# Side-chain recognition between a minibinder and a VOC domain-containing protein

Target, a VOC domain-containing protein: MNPVIHFEMPYEDRERMAAFYRSAFGWQTQMLGPEMGNYVLATTTETETGDRGPTQPGAINGGFYGKHPDWPAQHPSVVIGVDDIRAAMEKVSASGGQVLGEPMEIPGVGHYVSFMDPEGNRVSMLQPLPRG

Starting minibinder, 86 residues: NKKEKKKKLKKRLKEFKKELKTFKKYFKKSDLSLQDLKRMFRLALMAFQNLINENDDVFDDEIDKIIDEIKKLFKEILKIIKKKSQ

Computed backbone of the complex, before any changes:
Amino acid sequence: MNPVIHFEMPYEDRERMAAFYRSAFGWQTQMLGPEMGNYVLATTTETETGDRGPTQPGAINGGFYGKHPDWPAQHPSVVIGVDDIRAAMEKVSASGGQVLGEPMEIPGVGHYVSFMDPEGNRVSMLQPLPRG
Amino acid sequence: NKKEKKKKLKKRLKEFKKELKTFKKYFKKSDLSLQDLKRMFRLALMAFQNLINENDDVFDDEIDKIIDEIKKLFKEILKIIKKKSQ
């Protein structure tokens, strides 16, 4: 069973978004500067030291990115953790999905590839680096 | 102990910088969609920022310099993304 390990959502007004999720759900945010694309790290649950992930079963953290006014399909999405990205790609294809390109290693994160599920959702999967 | 934590952080930051240079190279040549490239960029940012946040108690001048160099690399990658979107 492969869990969701990360989420992303778009924002139009970064301060309005942060205030909403803090007020309604107690989320914490860390706003990064323009040199980092104005990305926002969202903490929805406590994590263990050493990047060992959330302390609550089934909980995930995520991020918010700024909408680009000219790009379509900017909606919430998830990242699914997998044990072996090549095996997962084969399962996605065999199950009626479409893998989009080749896996790419992301520094500090792991191997990443996106796919279209049979419903037309764009989803990502990630083989994380071994935990330290 | 903080001395060992600082040593590990310096090693990890130097490795991250090297990995990020390689990532930039692949980014430049990639045929992937801008949406995917931006998400990969943001995941790398998250990993970097988490590393900093967990270790801010052991920063020194050398660590600050490496962090600045990594931030410059992220800025360069962001410029590549913007250029591809034109």

The site combined a strand surface, including the target's His6, Glu8, Tyr112 and Arg122, with loops bearing Met36, Trp71 and Pro107. The binder's second helix lay across it, while the first met the target's Met104 to Pro107 stretch and the third met the loop around Met36. All structures and binding effects here were computed predictions, not experimental findings. Each mutant was made from, and compared with, the current lead, which was initially the starting design.

(1) Met40Phe changed a second-helix residue that rested against the target's Met104, Ile106 and Tyr112. Predicted binding dropped. Phenylalanine kept those partners, but the binder's Phe48 lost the target's Met36, and binder Arg39 came close to the like-charged target Arg122. A rigid ring may have fitted this hydrophobic patch less well than flexible methionine.

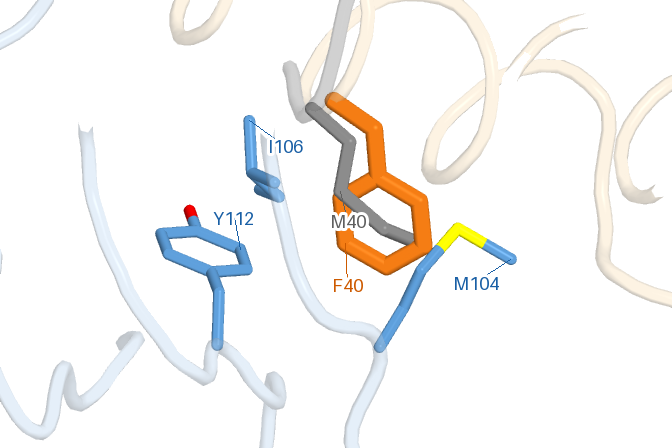
Met40Phe beside the target's Met104, Ile106 and Tyr112, with the old side chain gray, the new one orange and target residues blue. Here and below, any dashes link polar atoms that lie close in one sampled model; the text counts only contacts that most of the models share.

(2) Phe48Met replaced a second-helix ring that lay against the target's Met36. In summary, the model indicated a neutral change, and the edit was not kept. Methionine only grazed Met36, suggesting that close packing from this position contributed little.

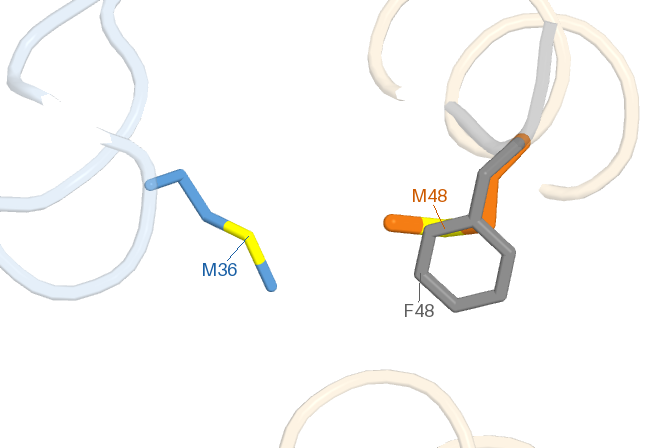
Phe48Met with the target's Met36.

(3) Phe23Ile altered a first-helix residue spanning the target's Met104, Ile106 and Pro107. The direction of predicted binding was downward. Isoleucine reached only Pro107, and the binder's Glu19 now sat near the target's Glu105, another negative charge. The broad ring was probably needed to cover this nonpolar stretch.

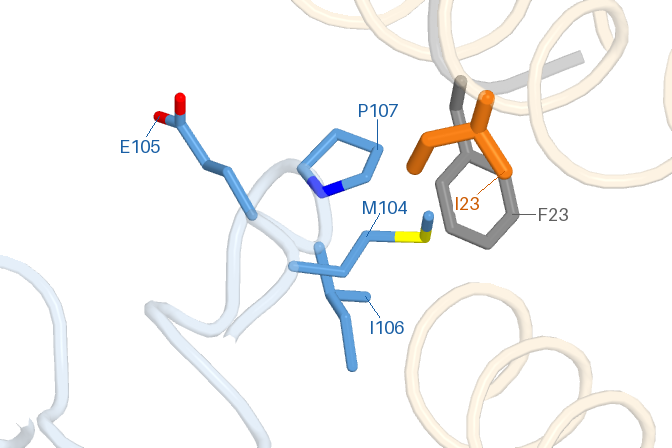
Phe23Ile with the target's Met104, Glu105, Ile106 and Pro107.

(4) Glu19Val removed a first-helix acid that leaned on the target's Pro107. The computed outcome was no real change in binding, and the current lead stood. Valine touched the target's Glu105 and Pro107, and the binder's Leu20 and Ala44 also met Pro107. Losses elsewhere, including a hydrogen bond from binder Ser33 to target Arg122, may have offset the added packing.

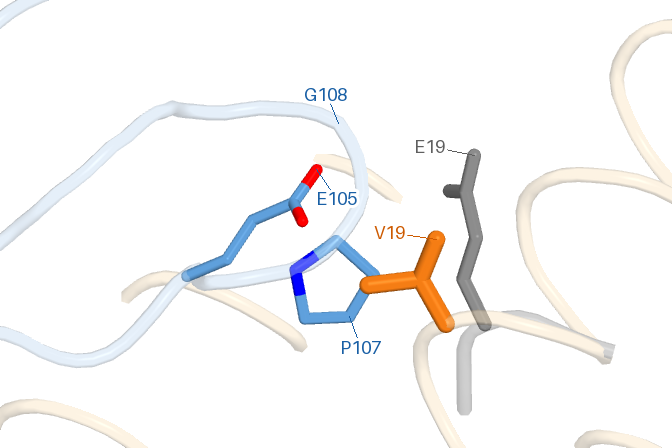
Glu19Val with the target's Glu105, Pro107 and Gly108.

(5) Arg39Gln changed a second-helix residue that formed a salt bridge with the target's Glu8, hydrogen-bonded to Ser124 and packed against Tyr112. The predicted effect on binding was favorable, and this mutant became the current lead. Glutamine hydrogen-bonded to all three, while the binder's Asp36 gained a hydrogen bond to Tyr112. A neutral amide, able both to donate and to accept, apparently suited a pocket with the target's acidic Glu8 and basic Arg122 nearby.

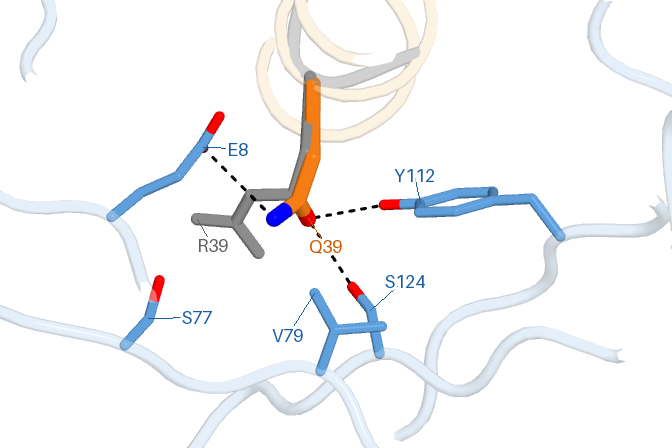
Arg39Gln among the target's Glu8, Ser77, Val79, Tyr112 and Ser124.

(6) Phe41Met + Leu43Met + Leu45His changed three hydrophobic residues of the second helix. Phe41 had touched the target's Met36, Leu43 its His6, Ile106 and Tyr112, and Leu45 its Met36 and Tyr39. Predicted binding fell sharply. The model could not place the binder reliably, so new contacts could not be read. A polar histidine beside Met36 or a poorer fit at position 43 might have contributed, but no single edit could be blamed.

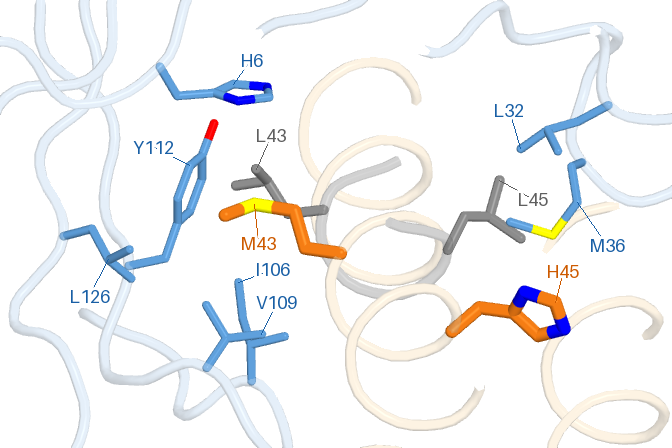
Leu43Met and Leu45His with the target's His6, Leu32, Met36, Ile106, Val109, Tyr112 and Leu126.

(7) Glu19Asp + Leu34Val + Leu45Ala shortened three side chains, which had touched the target's Pro107, Trp71, and Met36 with Tyr39, respectively. Taken together, they were a predicted improvement, and all three passed into the current lead. Asp19 and Val34 kept their partners, whereas Ala45 retained only Met36. The binder's Gln39 gained a hydrogen bond to the target's Arg122 as Ser33 lost one. Less bulk may have let the helices settle more comfortably, though the individual contributions were not separated.

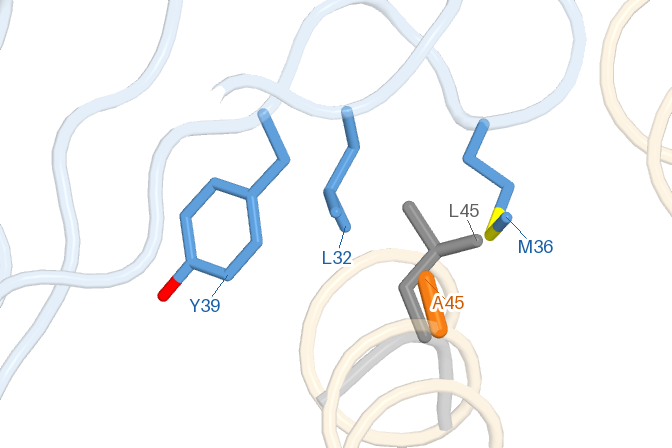
Leu45Ala with the target's Leu32, Met36 and Tyr39.

(8) Asn53Thr exchanged a residue late in the second helix that hydrogen-bonded to the target's Gln30. Modelled binding moved in neither direction, and the edit was dropped. Threonine preserved the bond, so a hydroxyl seemed to serve as well as an amide.

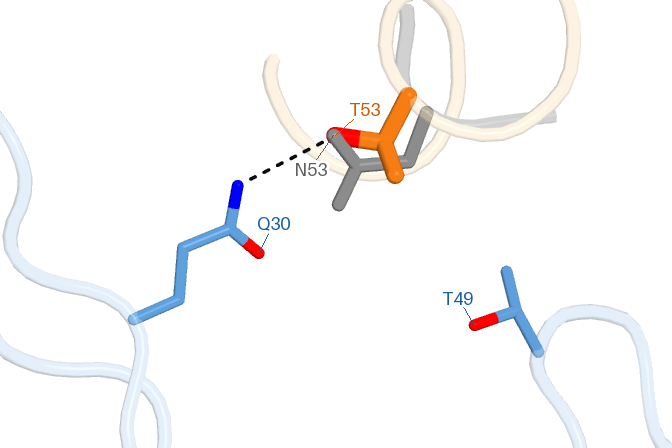
Asn53Thr with the target's Gln30 and Thr49.

(9) Phe16Trp enlarged a first-helix ring that lay on the target's Pro107 and Gly108. The result was no appreciable change in predicted binding, and Phe16 stayed. Tryptophan met the same residues, and this small loop probably offered no further surface for a larger ring.

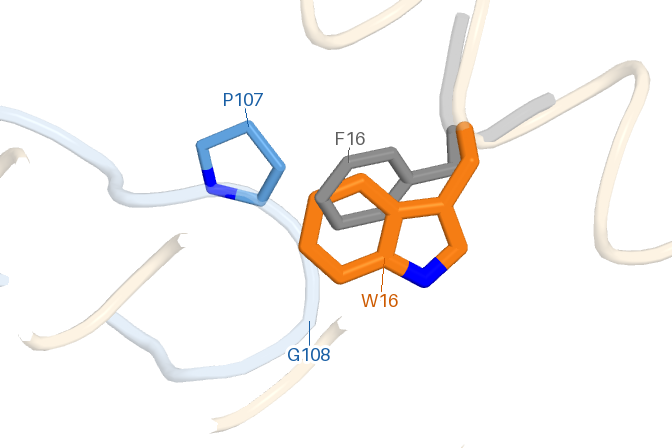
Phe16Trp with the target's Pro107 and Gly108.

(10) Phe41Met + Ala45Gly + Gln49Arg altered two residues touching the target's Met36 and, at position 49, one lying across its Gln30, Leu32 and Leu41. The computed effect on binding was unfavorable. Met41 and Arg49 kept their partners, but Gly45 merely brushed Leu32 and Met36, and the binder's Asp36 lost its hydrogen bonds to the target's Tyr112 and Ser114. Glycine's weak helix propensity or a charge beside leucines could have contributed. Phe41Met appeared here in a complex that still formed, so it was unlikely to explain mutant 6 alone.

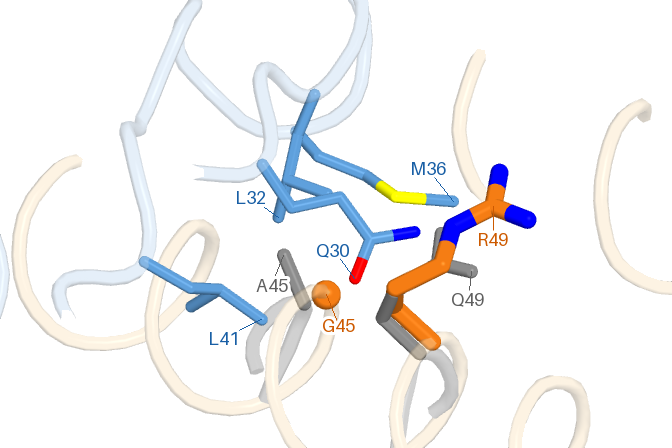
Gln49Arg and Ala45Gly with the target's Gln30, Leu32, Met36 and Leu41.

(11) Phe16Met + Gln39Asp + Arg42Lys changed the ring on the target's Pro107 and Gly108, the amide bonded to its Glu8, Tyr112, Arg122 and Ser124, and an arginine that paired with Glu8 and lay against Tyr39 and Tyr65. Binding was predicted to drop steeply. Lys42 preserved the arginine's contacts, but Met16 scarcely reached its loop. Asp39 bonded to Tyr112 and formed a salt bridge with Arg122, yet lost Glu8 and Ser124. A short acid near Glu8 was a plausible cause, although it was not tested alone.

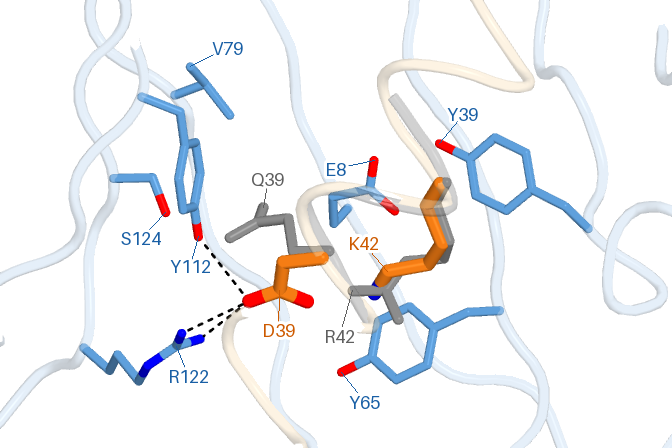
Gln39Asp and Arg42Lys with the target's Glu8, Tyr39, Tyr65, Val79, Tyr112, Arg122 and Ser124.

(12) Lys75Arg replaced a third-helix residue resting against the target's Glu35. In the model this amounted to a neutral change, and it was not retained. Arginine also rested against Glu35, suggesting that either long, basic side chain sufficed.

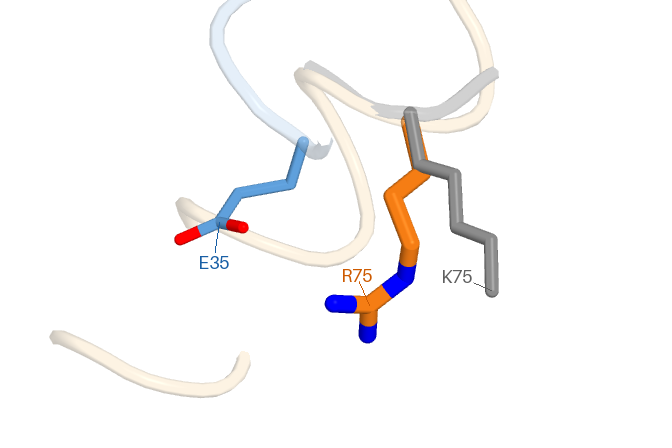
Lys75Arg with the target's Glu35.

(13) Tyr26Ile + Arg42Met + Phe74Leu edited all three helices. Tyr26 had packed on the target's Met104, Arg42 had paired with its Glu8, and Phe74 had only skimmed its Glu35 and Met36. Predicted binding moved downward. Ile26 kept Met104 and Leu74 packed against Met36. Met42 still met the target's Tyr39 and Tyr65 but could not form the salt bridge, and hydrogen bonds from binder Gln39 to Glu8 and binder Asp36 to Tyr112 also disappeared. Weakening of this polar network was a likely cause, though the other edits could not be excluded.

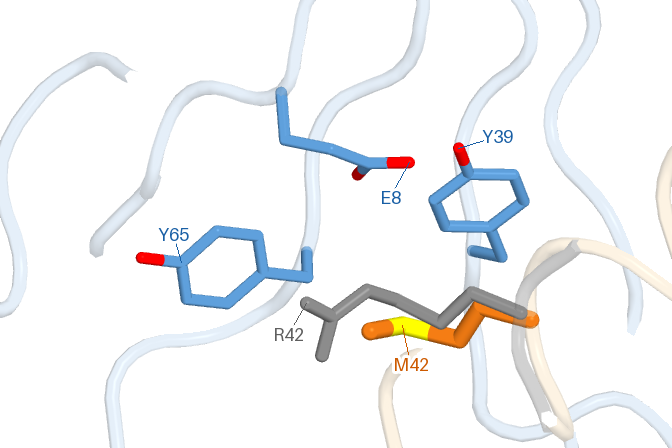
Arg42Met with the target's Glu8, Tyr39 and Tyr65.

(14) Tyr26Asn replaced the first-helix ring that lay against the target's Met104. The outcome was a predicted gain in binding, and the mutant became the current lead. Asparagine still touched Met104, and no other contact changed. The contacts therefore left the gain unexplained, although they suggested that a large ring was unnecessary here.

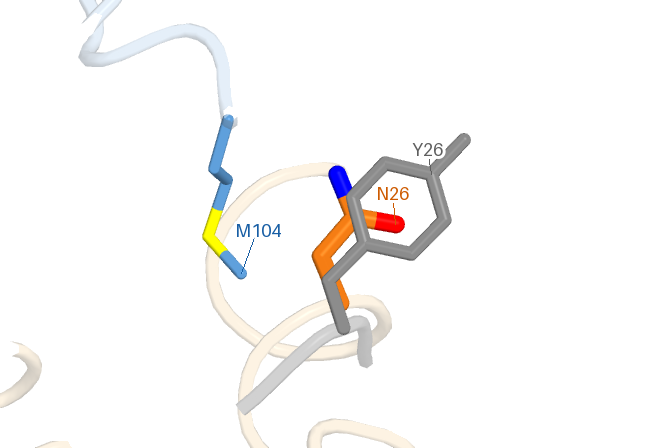
Tyr26Asn with the target's Met104.

(15) Leu78Lys put a charge at a third-helix position that packed against the target's Glu35 and Gly37. The modelled effect on binding was essentially nil, and Leu78 remained. Lysine gave up that packing for a hydrogen bond to the backbone of the target's Pro34, while the binder's Lys71 lost Glu35. The exchange appeared roughly even.

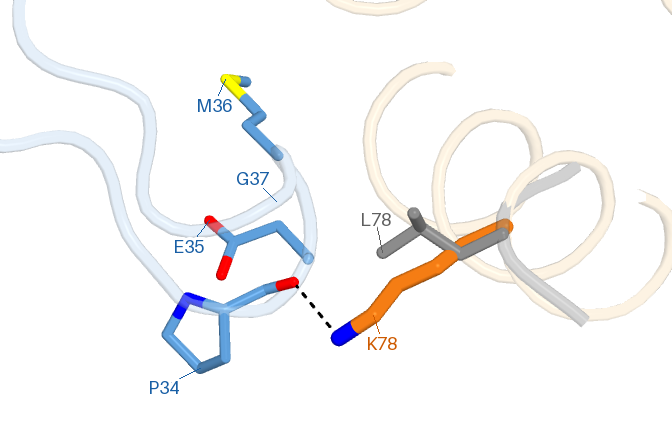
Leu78Lys with the target's Pro34, Glu35, Met36 and Gly37.

(16) Ala44Val enlarged a second-helix residue that lay just at the reach of the target's Ile106, Pro107 and Val109. Predicted binding dropped. Valine packed against Ile106 and Pro107, but the binder's Phe16 lost the target's Gly108. Despite the added contact, the branched side chain may have crowded the loop, and valine also suits a helix less well than alanine.

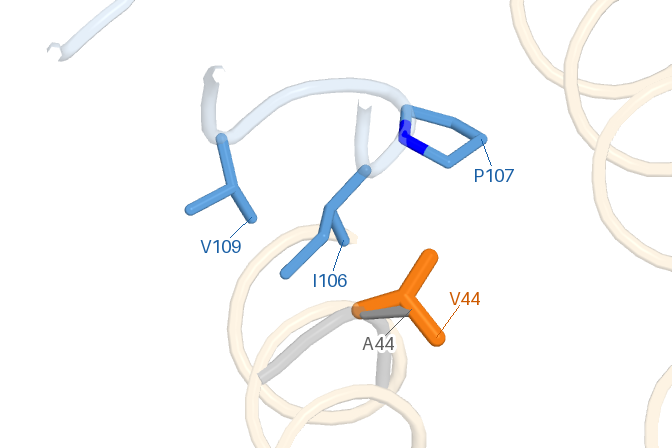
Ala44Val with the target's Ile106, Pro107 and Val109.

The best design overall was mutant 14, carrying Glu19Asp + Tyr26Asn + Leu34Val + Arg39Gln + Leu45Ala. It was predicted to bind far better than the starting design, with a confidently modelled interface.

Final sequence: NKKEKKKKLKKRLKEFKKDLKTFKKNFKKSDLSVQDLKQMFRLAAMAFQNLINENDDVFDDEIDKIIDEIKKLFKEILKIIKKKSQ

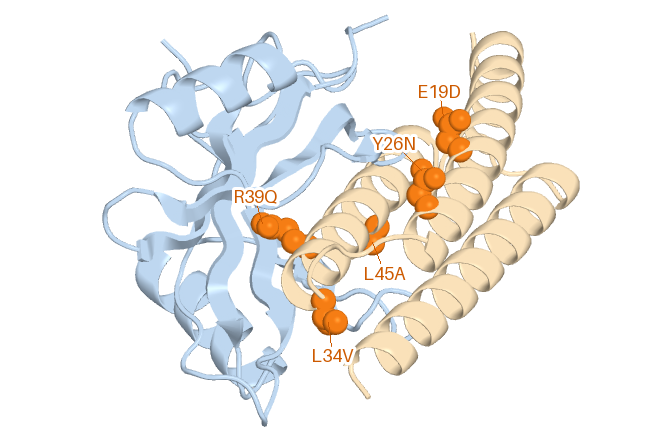
The whole final complex, with the target pale blue, the binder pale orange and the side chains that differ from the start as orange spheres.

The predictions favored a second helix with a well-matched polar center. The clearest preference was for neutral glutamine at binder position 39, hydrogen-bonded to the target's Glu8, Tyr112 and Ser124. Beside it, binder Asp36 engaged the target's Tyr112, Ser114 and Arg122, and binder Arg42 paired with Glu8. Mutants with an acid at 39 or no positive charge at 42 fared worse, though both carried other edits.

Around that center, the models favored hydrophobic side chains of the right size: phenylalanine at binder position 23, methionine at 40 and alanine at 44, facing the target's Met104 to Pro107 stretch. Shrinking the ring at 23, introducing one at 40 or adding branched bulk at 44 each lowered predicted binding. Binder Phe41 and Leu43 also remained in the interface but were never varied alone. Asparagine was preferred to tyrosine at 26, and smaller residues at 19, 34 and 45 were favored as a group, while positions 16, 48, 53, 75 and 78 tolerated the single substitutions tried. Overall, the predictions favored close fit and an intact polar network over simply adding contact.